# Mutating an antibody Fv against yeast PHO85 cyclin-9

The target is the cyclin N-terminal domain of PHO85 cyclin-9 from Saccharomyces cerevisiae.

Target sequence: EMIQFLATSTASIIKIRENNNPIQGCRPPDLSIFIKNVVIQSNVQTPTLMATSVYLNKLKSVIPKNVYGINTTRHRIFLGCLILAAKTLNDSSPWNKHWTTYTEGLLRIREVNTIERELLEYLNWDVR

Starting Fv, numbered sequentially along each chain: VH: EVQLVESGGGLVQPGGSLRLSCAASGFTSRFYPNNWVRQAPGKGLEWVGEIELESYGYTTHYAESVKGRFTISRDDSKNSLYLQMNSLKTEDTAVYYCARDLGPDRILRNDDGDDVPWGQGTTVTVSS VL: DIVMTQTPLSLSVTPGQPASISCKSSQSFDYHFAYLFLNWVLQKPGQSPQRLIYEGSIRASGVPDRFSGSGSGTDFTLKISRVEAEDVGVYYCMQGLEGITFGQGTKLEIK

Every structure and binding outcome here comes from computation, not from experiment.

1. What happens with VH Leu53 to Ile and VH Arg109 to Tyr? In the starting Fv, our first working design, Leu53 rests against target Arg117, while Arg109 contacts target Tyr68 and Ile70 and shares a backbone hydrogen bond with Tyr68. The pair is predicted to be neutral and is not kept. Ile53 still meets Arg117, but the pose shifts and Tyr109 settles among target Ile14, Ile63, Pro64, Val67 and Tyr122. VH Ile107 loses several contacts, so gains and losses may cancel.

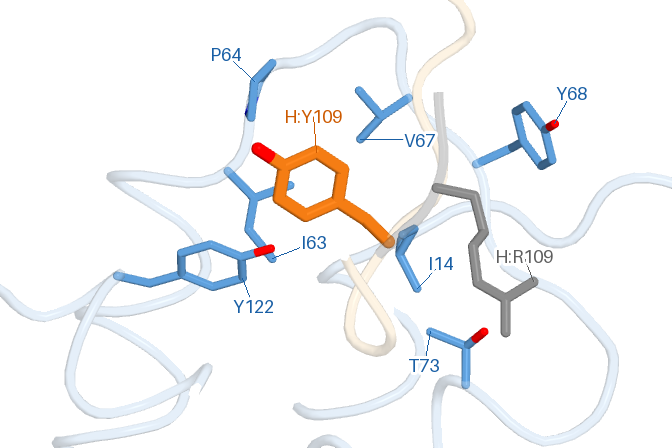
VH Arg109 (gray) to Tyr (orange), with target residues including Ile14, Ile63, Tyr68 and Tyr122 in blue. In every panel, a dashed line is a polar contact in that particular model; the description keeps to bonds found in a majority of the models.

2. How does VH Arg109 to Tyr fare alongside VH Phe31 to Lys? Arg109 lies against target Tyr68 and Ile70, and Phe31 only grazes target Glu121. Predicted binding is essentially unchanged, so the working design stays. Lys31 finds no lasting partner. Although the pose shifts, Tyr109 keeps both contacts and the backbone bond, suggesting that this position does not require a positive charge.

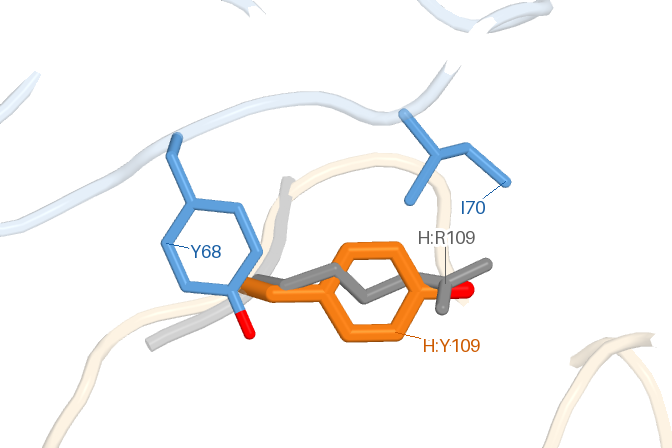
VH Arg109 to Tyr, with target Tyr68 and Ile70.

3. What about VH Arg30 to Ser with VL His32 to Asn, Ala34 to Gly and Glu98 to Asp? Arg30 contacts target Trp125, His32 meets target Cys26, Ala34 has no stable partner, and Glu98 forms a salt bridge with target Arg108. The predicted effect is strongly negative, and the set is dropped. The Fv cannot be placed reliably on the target, leaving no contacts to show which mutation is responsible.

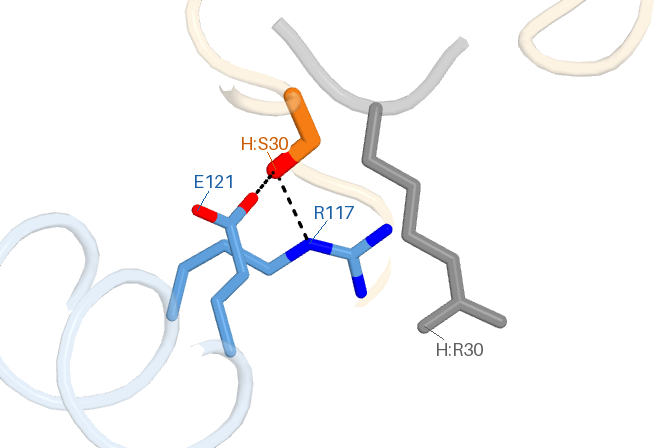
VH Arg30 to Ser, with target Arg117 and Glu121 and the old binder overlaid on the new pose.

4. What follows from VH Ser55 to Arg, Asp105 to Asn and Leu108 to Ile, plus VL Tyr31 to Ala? Ser55 brushes target Glu116, and Asp105 brushes target Thr114 and Glu118. Leu108 sits among target Ile14, Ile63, Val67 and Tyr122, while Tyr31 leans on target Arg108. The combination is predicted to strengthen binding and becomes the working design. Arg55 forms a salt bridge with Glu116 and contacts target Leu120, despite the like charge of target Lys87 nearby. Ile108 keeps its backbone bond to Glu118 and adds target Ile77, Asn105 remains peripheral, and Ala31 loses contact. VH Arg106 also gains a salt bridge to Glu118. Better charge pairing and hydrophobic fit may both contribute.

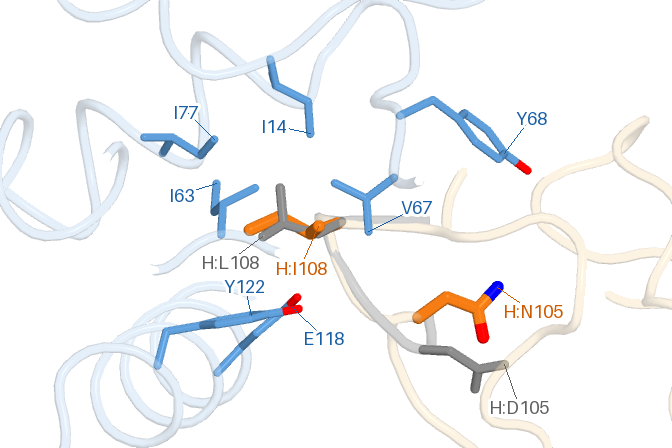
VH Leu108 to Ile and Asp105 to Asn, with target residues including Ile63, Ile77, Glu118 and Tyr122.

5. What do VL His32 to Leu and VL Phe33 to Leu do? His32 now touches target Leu106, and Phe33 touches target Pro28, Thr72, His75 and Leu107. The predicted effect is neutral, and neither is carried forward. Leu32 meets target Pro29 and Leu106, while Leu33 meets target Thr72, Leu106 and Leu107. This largely nonpolar patch seems to accept aliphatic side chains as readily as rings.

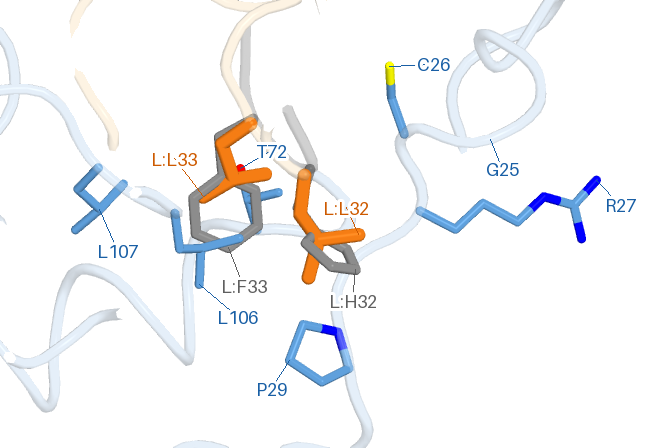
VL Phe33 to Leu and His32 to Leu, with target residues including Pro29, Thr72, Leu106 and Leu107.

6. How about VL Glu55 to Leu with VL Leu97 to Gln? Glu55 skims target Ile23 and Ile70, and Leu97 lies along target Arg108. Binding is predicted to stay about level, leaving the working design in place. Leu55 rests on Ile70, and Gln97 keeps the Arg108 contact. VH Arg109 loses Ile70, however, so the design may simply trade one contact for another.

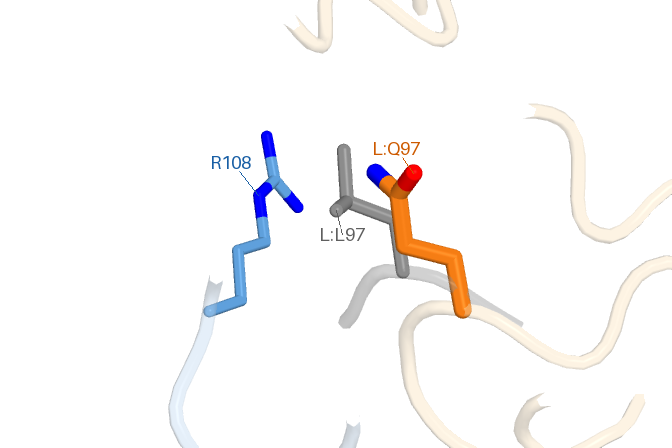
VL Leu97 to Gln, with target Arg108.

7. What comes of VH Arg109 to Val and VH Asn110 to Leu? Arg109 holds target Tyr68 and Ile70, close to the like charge of target Arg76, while Asn110 grazes target Asn66, Val67 and Tyr68. These mutations are predicted to be neutral and are set aside. In a shifted pose, Val109 contacts target Ile63, Val67 and Tyr122 and bonds to target Glu118 through its backbone, while Leu110 takes over Ile70. The loop apparently can cover the same surface with different residues.

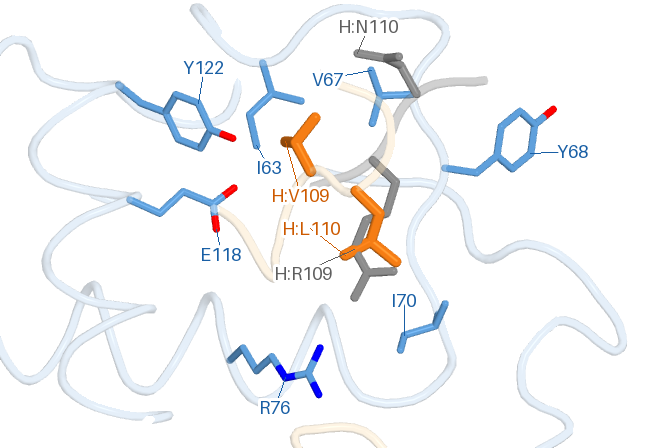
VH Arg109 to Val and Asn110 to Leu, with target residues including Val67, Ile70, Glu118 and Tyr122.

8. What is the effect of VH Glu52 to Gln with VL Leu97 to Tyr? Glu52 lightly touches target Asn113, and Leu97 contacts target Arg108. The pair is predicted to weaken binding sharply and is discarded. Gln52 stays marginal, while Tyr97 keeps Arg108 and adds a backbone hydrogen bond to it. These local contacts do not explain the drop. The cause may be the accompanying shift in pose, in which VH Ile108 loses target Ile77 and VL Phe33 loses target Thr72.

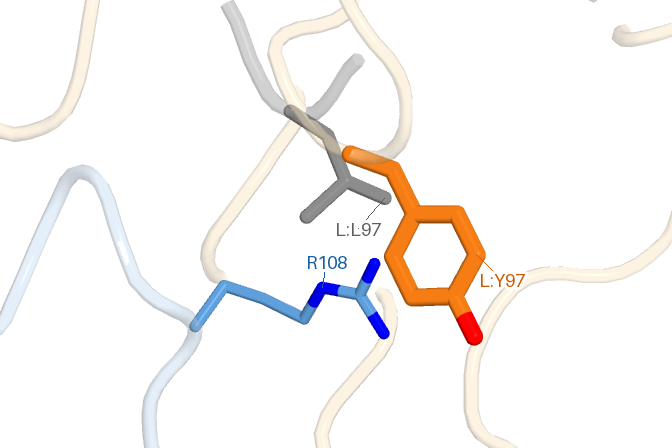
VL Leu97 to Tyr, with target Arg108.

9. Where do VH Leu53 to Ile and VH Tyr56 to Gln lead? Leu53 touches target Arg117, while Tyr56 rests on target Glu116 and hydrogen bonds to it. The predicted effect is strongly positive, making this the working design. Ile53 retains Arg117. Gln56 keeps the Glu116 bond, lies against target Asn113 and bonds to its backbone, and VH Glu52 also gains a hydrogen bond to Asn113. A flexible amide plausibly suits this polar helix better than a bulky ring, though neither mutation is tested alone.

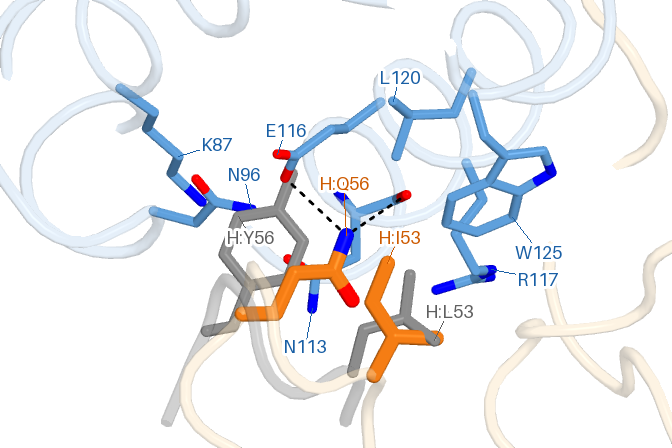
VH Tyr56 to Gln and Leu53 to Ile, with target residues including Asn113, Glu116 and Arg117 and the old binder overlaid on the new pose.

10. What happens with VL Phe29 to Leu and VL Glu98 to Asp? Neither residue has a persistent target contact in the working design. The pair is predicted to be beneficial and is carried forward. The new residues do not engage the target either. Elsewhere, VL Phe33 gains target Pro29 and VL Tyr35 loses target Ile23. An indirect effect on loop shape is possible, but the contacts offer no clear explanation.

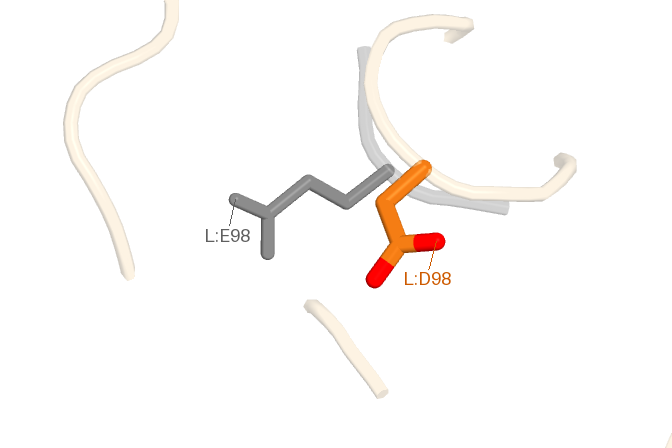
VL Glu98 to Asp, with no target residue near enough to draw.

11. How do VH Arg109 to Met and VH Asp112 to Asn fare? Arg109 contacts target Tyr68 and Ile70, and Asp112 just reaches target Asn66. Together they are predicted to be deleterious, so the working design stands. Met109 keeps Tyr68 and the backbone bond to it but loses Ile70, while Asn112 remains marginal. Leaving Ile70 may matter, but position 109 also leaves it in two neutral designs, so the cause is uncertain.

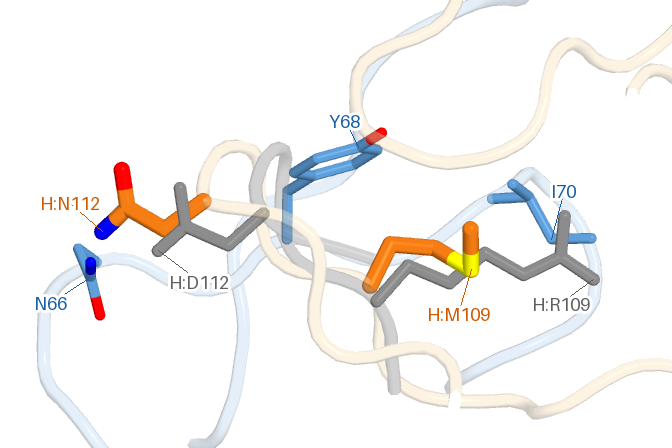
VH Arg109 to Met and Asp112 to Asn, with target Asn66, Tyr68 and Ile70.

12. What about VH Asp101 to Trp and VH Asp111 to Glu? These aspartates form salt bridges with target Arg117 and Arg17, respectively. The predicted effect is slightly negative, and the pair is not kept. Glu111 preserves its bridge and adds target Tyr68. Trp101 lies against target Thr114 and Arg117 but cannot pair charges, so the added surface may not quite repay the lost bridge.

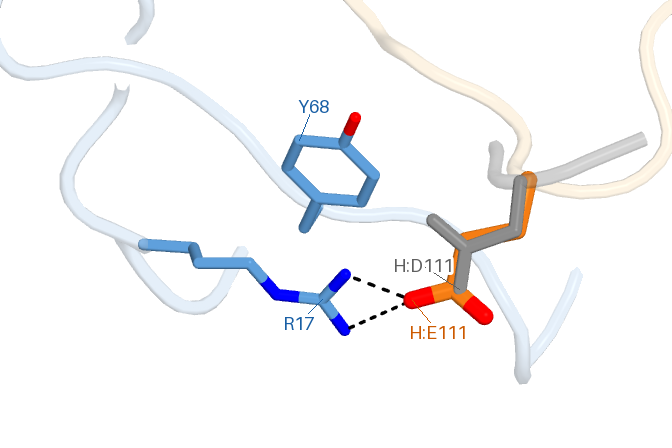
VH Asp111 to Glu, with target Arg17 and Tyr68.

13. What results from VH Arg30 to Ser with VL Phe33 to Ser, Leu36 to Thr and Gly99 to Asn? Arg30 touches target Trp125, and Phe33 spans target Pro28, Pro29, Phe34, Thr72, Leu106 and Leu107. Leu36 meets target Ile23, and Gly99 skims target Arg110. The set is predicted to be neutral and is not adopted. Ser30, Thr36 and Asn99 make only glancing contact, but Ser33 forms a backbone bond with Leu106 and a hydrogen bond to target Glu111. New polar bonds may offset the lost packing.

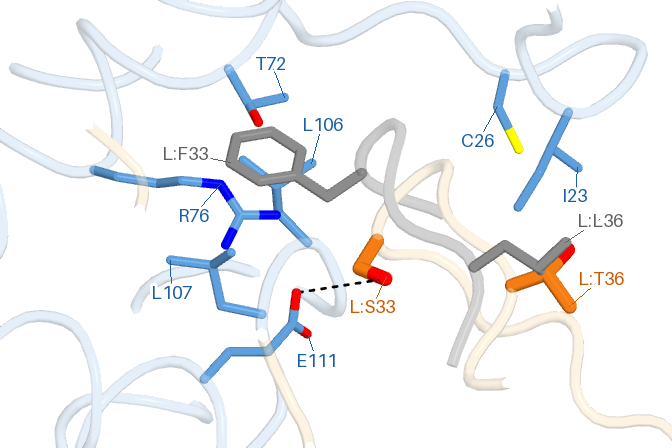
VL Phe33 to Ser and Leu36 to Thr, with target residues including Ile23, Thr72, Leu106 and Glu111.

14. What do VH Arg55 to Trp and VH Asp111 to Trp do? Arg55 forms a salt bridge with target Glu116, touches target Leu120 and makes a backbone hydrogen bond to target Lys87. Asp111 pairs with target Arg17. The mutations are predicted to weaken binding and are dropped. Trp55 spreads across target residues including Leu84, Leu120 and Trp125 and hydrogen bonds to Glu116, while Trp111 moves to target Ile63, Pro64, Val67 and Tyr122. Both salt bridges disappear, as does the one from VH Asp101 to target Arg117, which probably outweighs the added packing.

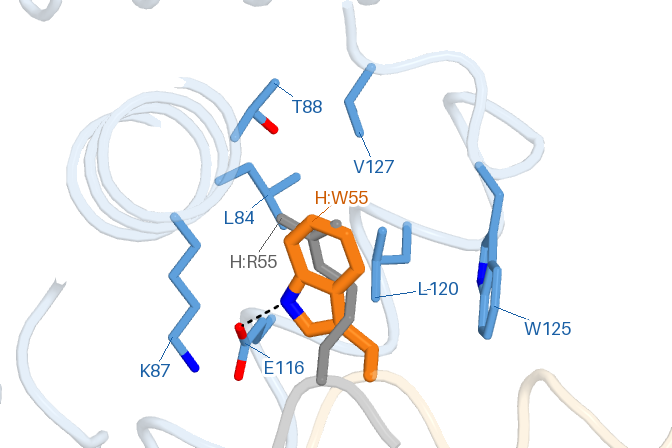
VH Arg55 to Trp, with target residues including Lys87, Glu116, Leu120 and Trp125.

Design 10 is the best overall, with a confidently modelled interface and far better predicted binding than the start. It carries VH Leu53 to Ile, Ser55 to Arg, Tyr56 to Gln, Asp105 to Asn and Leu108 to Ile, plus VL Phe29 to Leu, Tyr31 to Ala and Glu98 to Asp.

Final Fv: VH: EVQLVESGGGLVQPGGSLRLSCAASGFTSRFYPNNWVRQAPGKGLEWVGEIEIERQGYTTHYAESVKGRFTISRDDSKNSLYLQMNSLKTEDTAVYYCARDLGPNRIIRNDDGDDVPWGQGTTVTVSS VL: DIVMTQTPLSLSVTPGQPASISCKSSQSLDAHFAYLFLNWVLQKPGQSPQRLIYEGSIRASGVPDRFSGSGSGTDFTLKISRVEAEDVGVYYCMQGLDGITFGQGTKLEIK

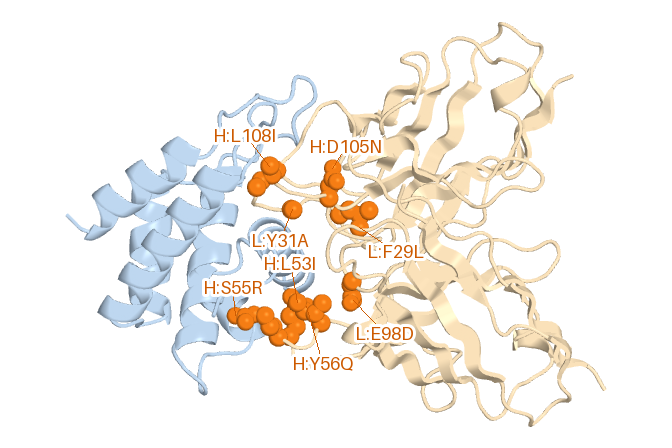
The final complex, with the target pale blue, the binder pale orange and side chains that differ from the start as orange spheres.

Against this target, the predictions favor a hydrophobic anchor flanked by matched charges. Aliphatic side chains at VH 107 and 108 cover target Ile14, Ile63, Val67, Ile77 and Tyr122, while the backbone of VH 107 to 109 bonds to target Thr73, Glu118 and Tyr68. Along the charged target helix, the favored design sets VH Glu50 against Arg110, VH Arg55 against Glu116, VH Asp101 against Arg117, and VH Arg100 and Arg106 against the Glu118 and Glu121 patch. An amide at VH 56 adds hydrogen bonds around target Asn113, and an acid at VH 111 pairs with target Arg17.

The predictions are more permissive at VL 32 and 33 and at VH 109, where quite different side chains appear in neutral designs. They disfavor trading salt bridges for tryptophan bulk, and they argue against combining Gln at VH 52 with Tyr at VL 97. Because every design changes several residues, each preference for a single position remains an inference.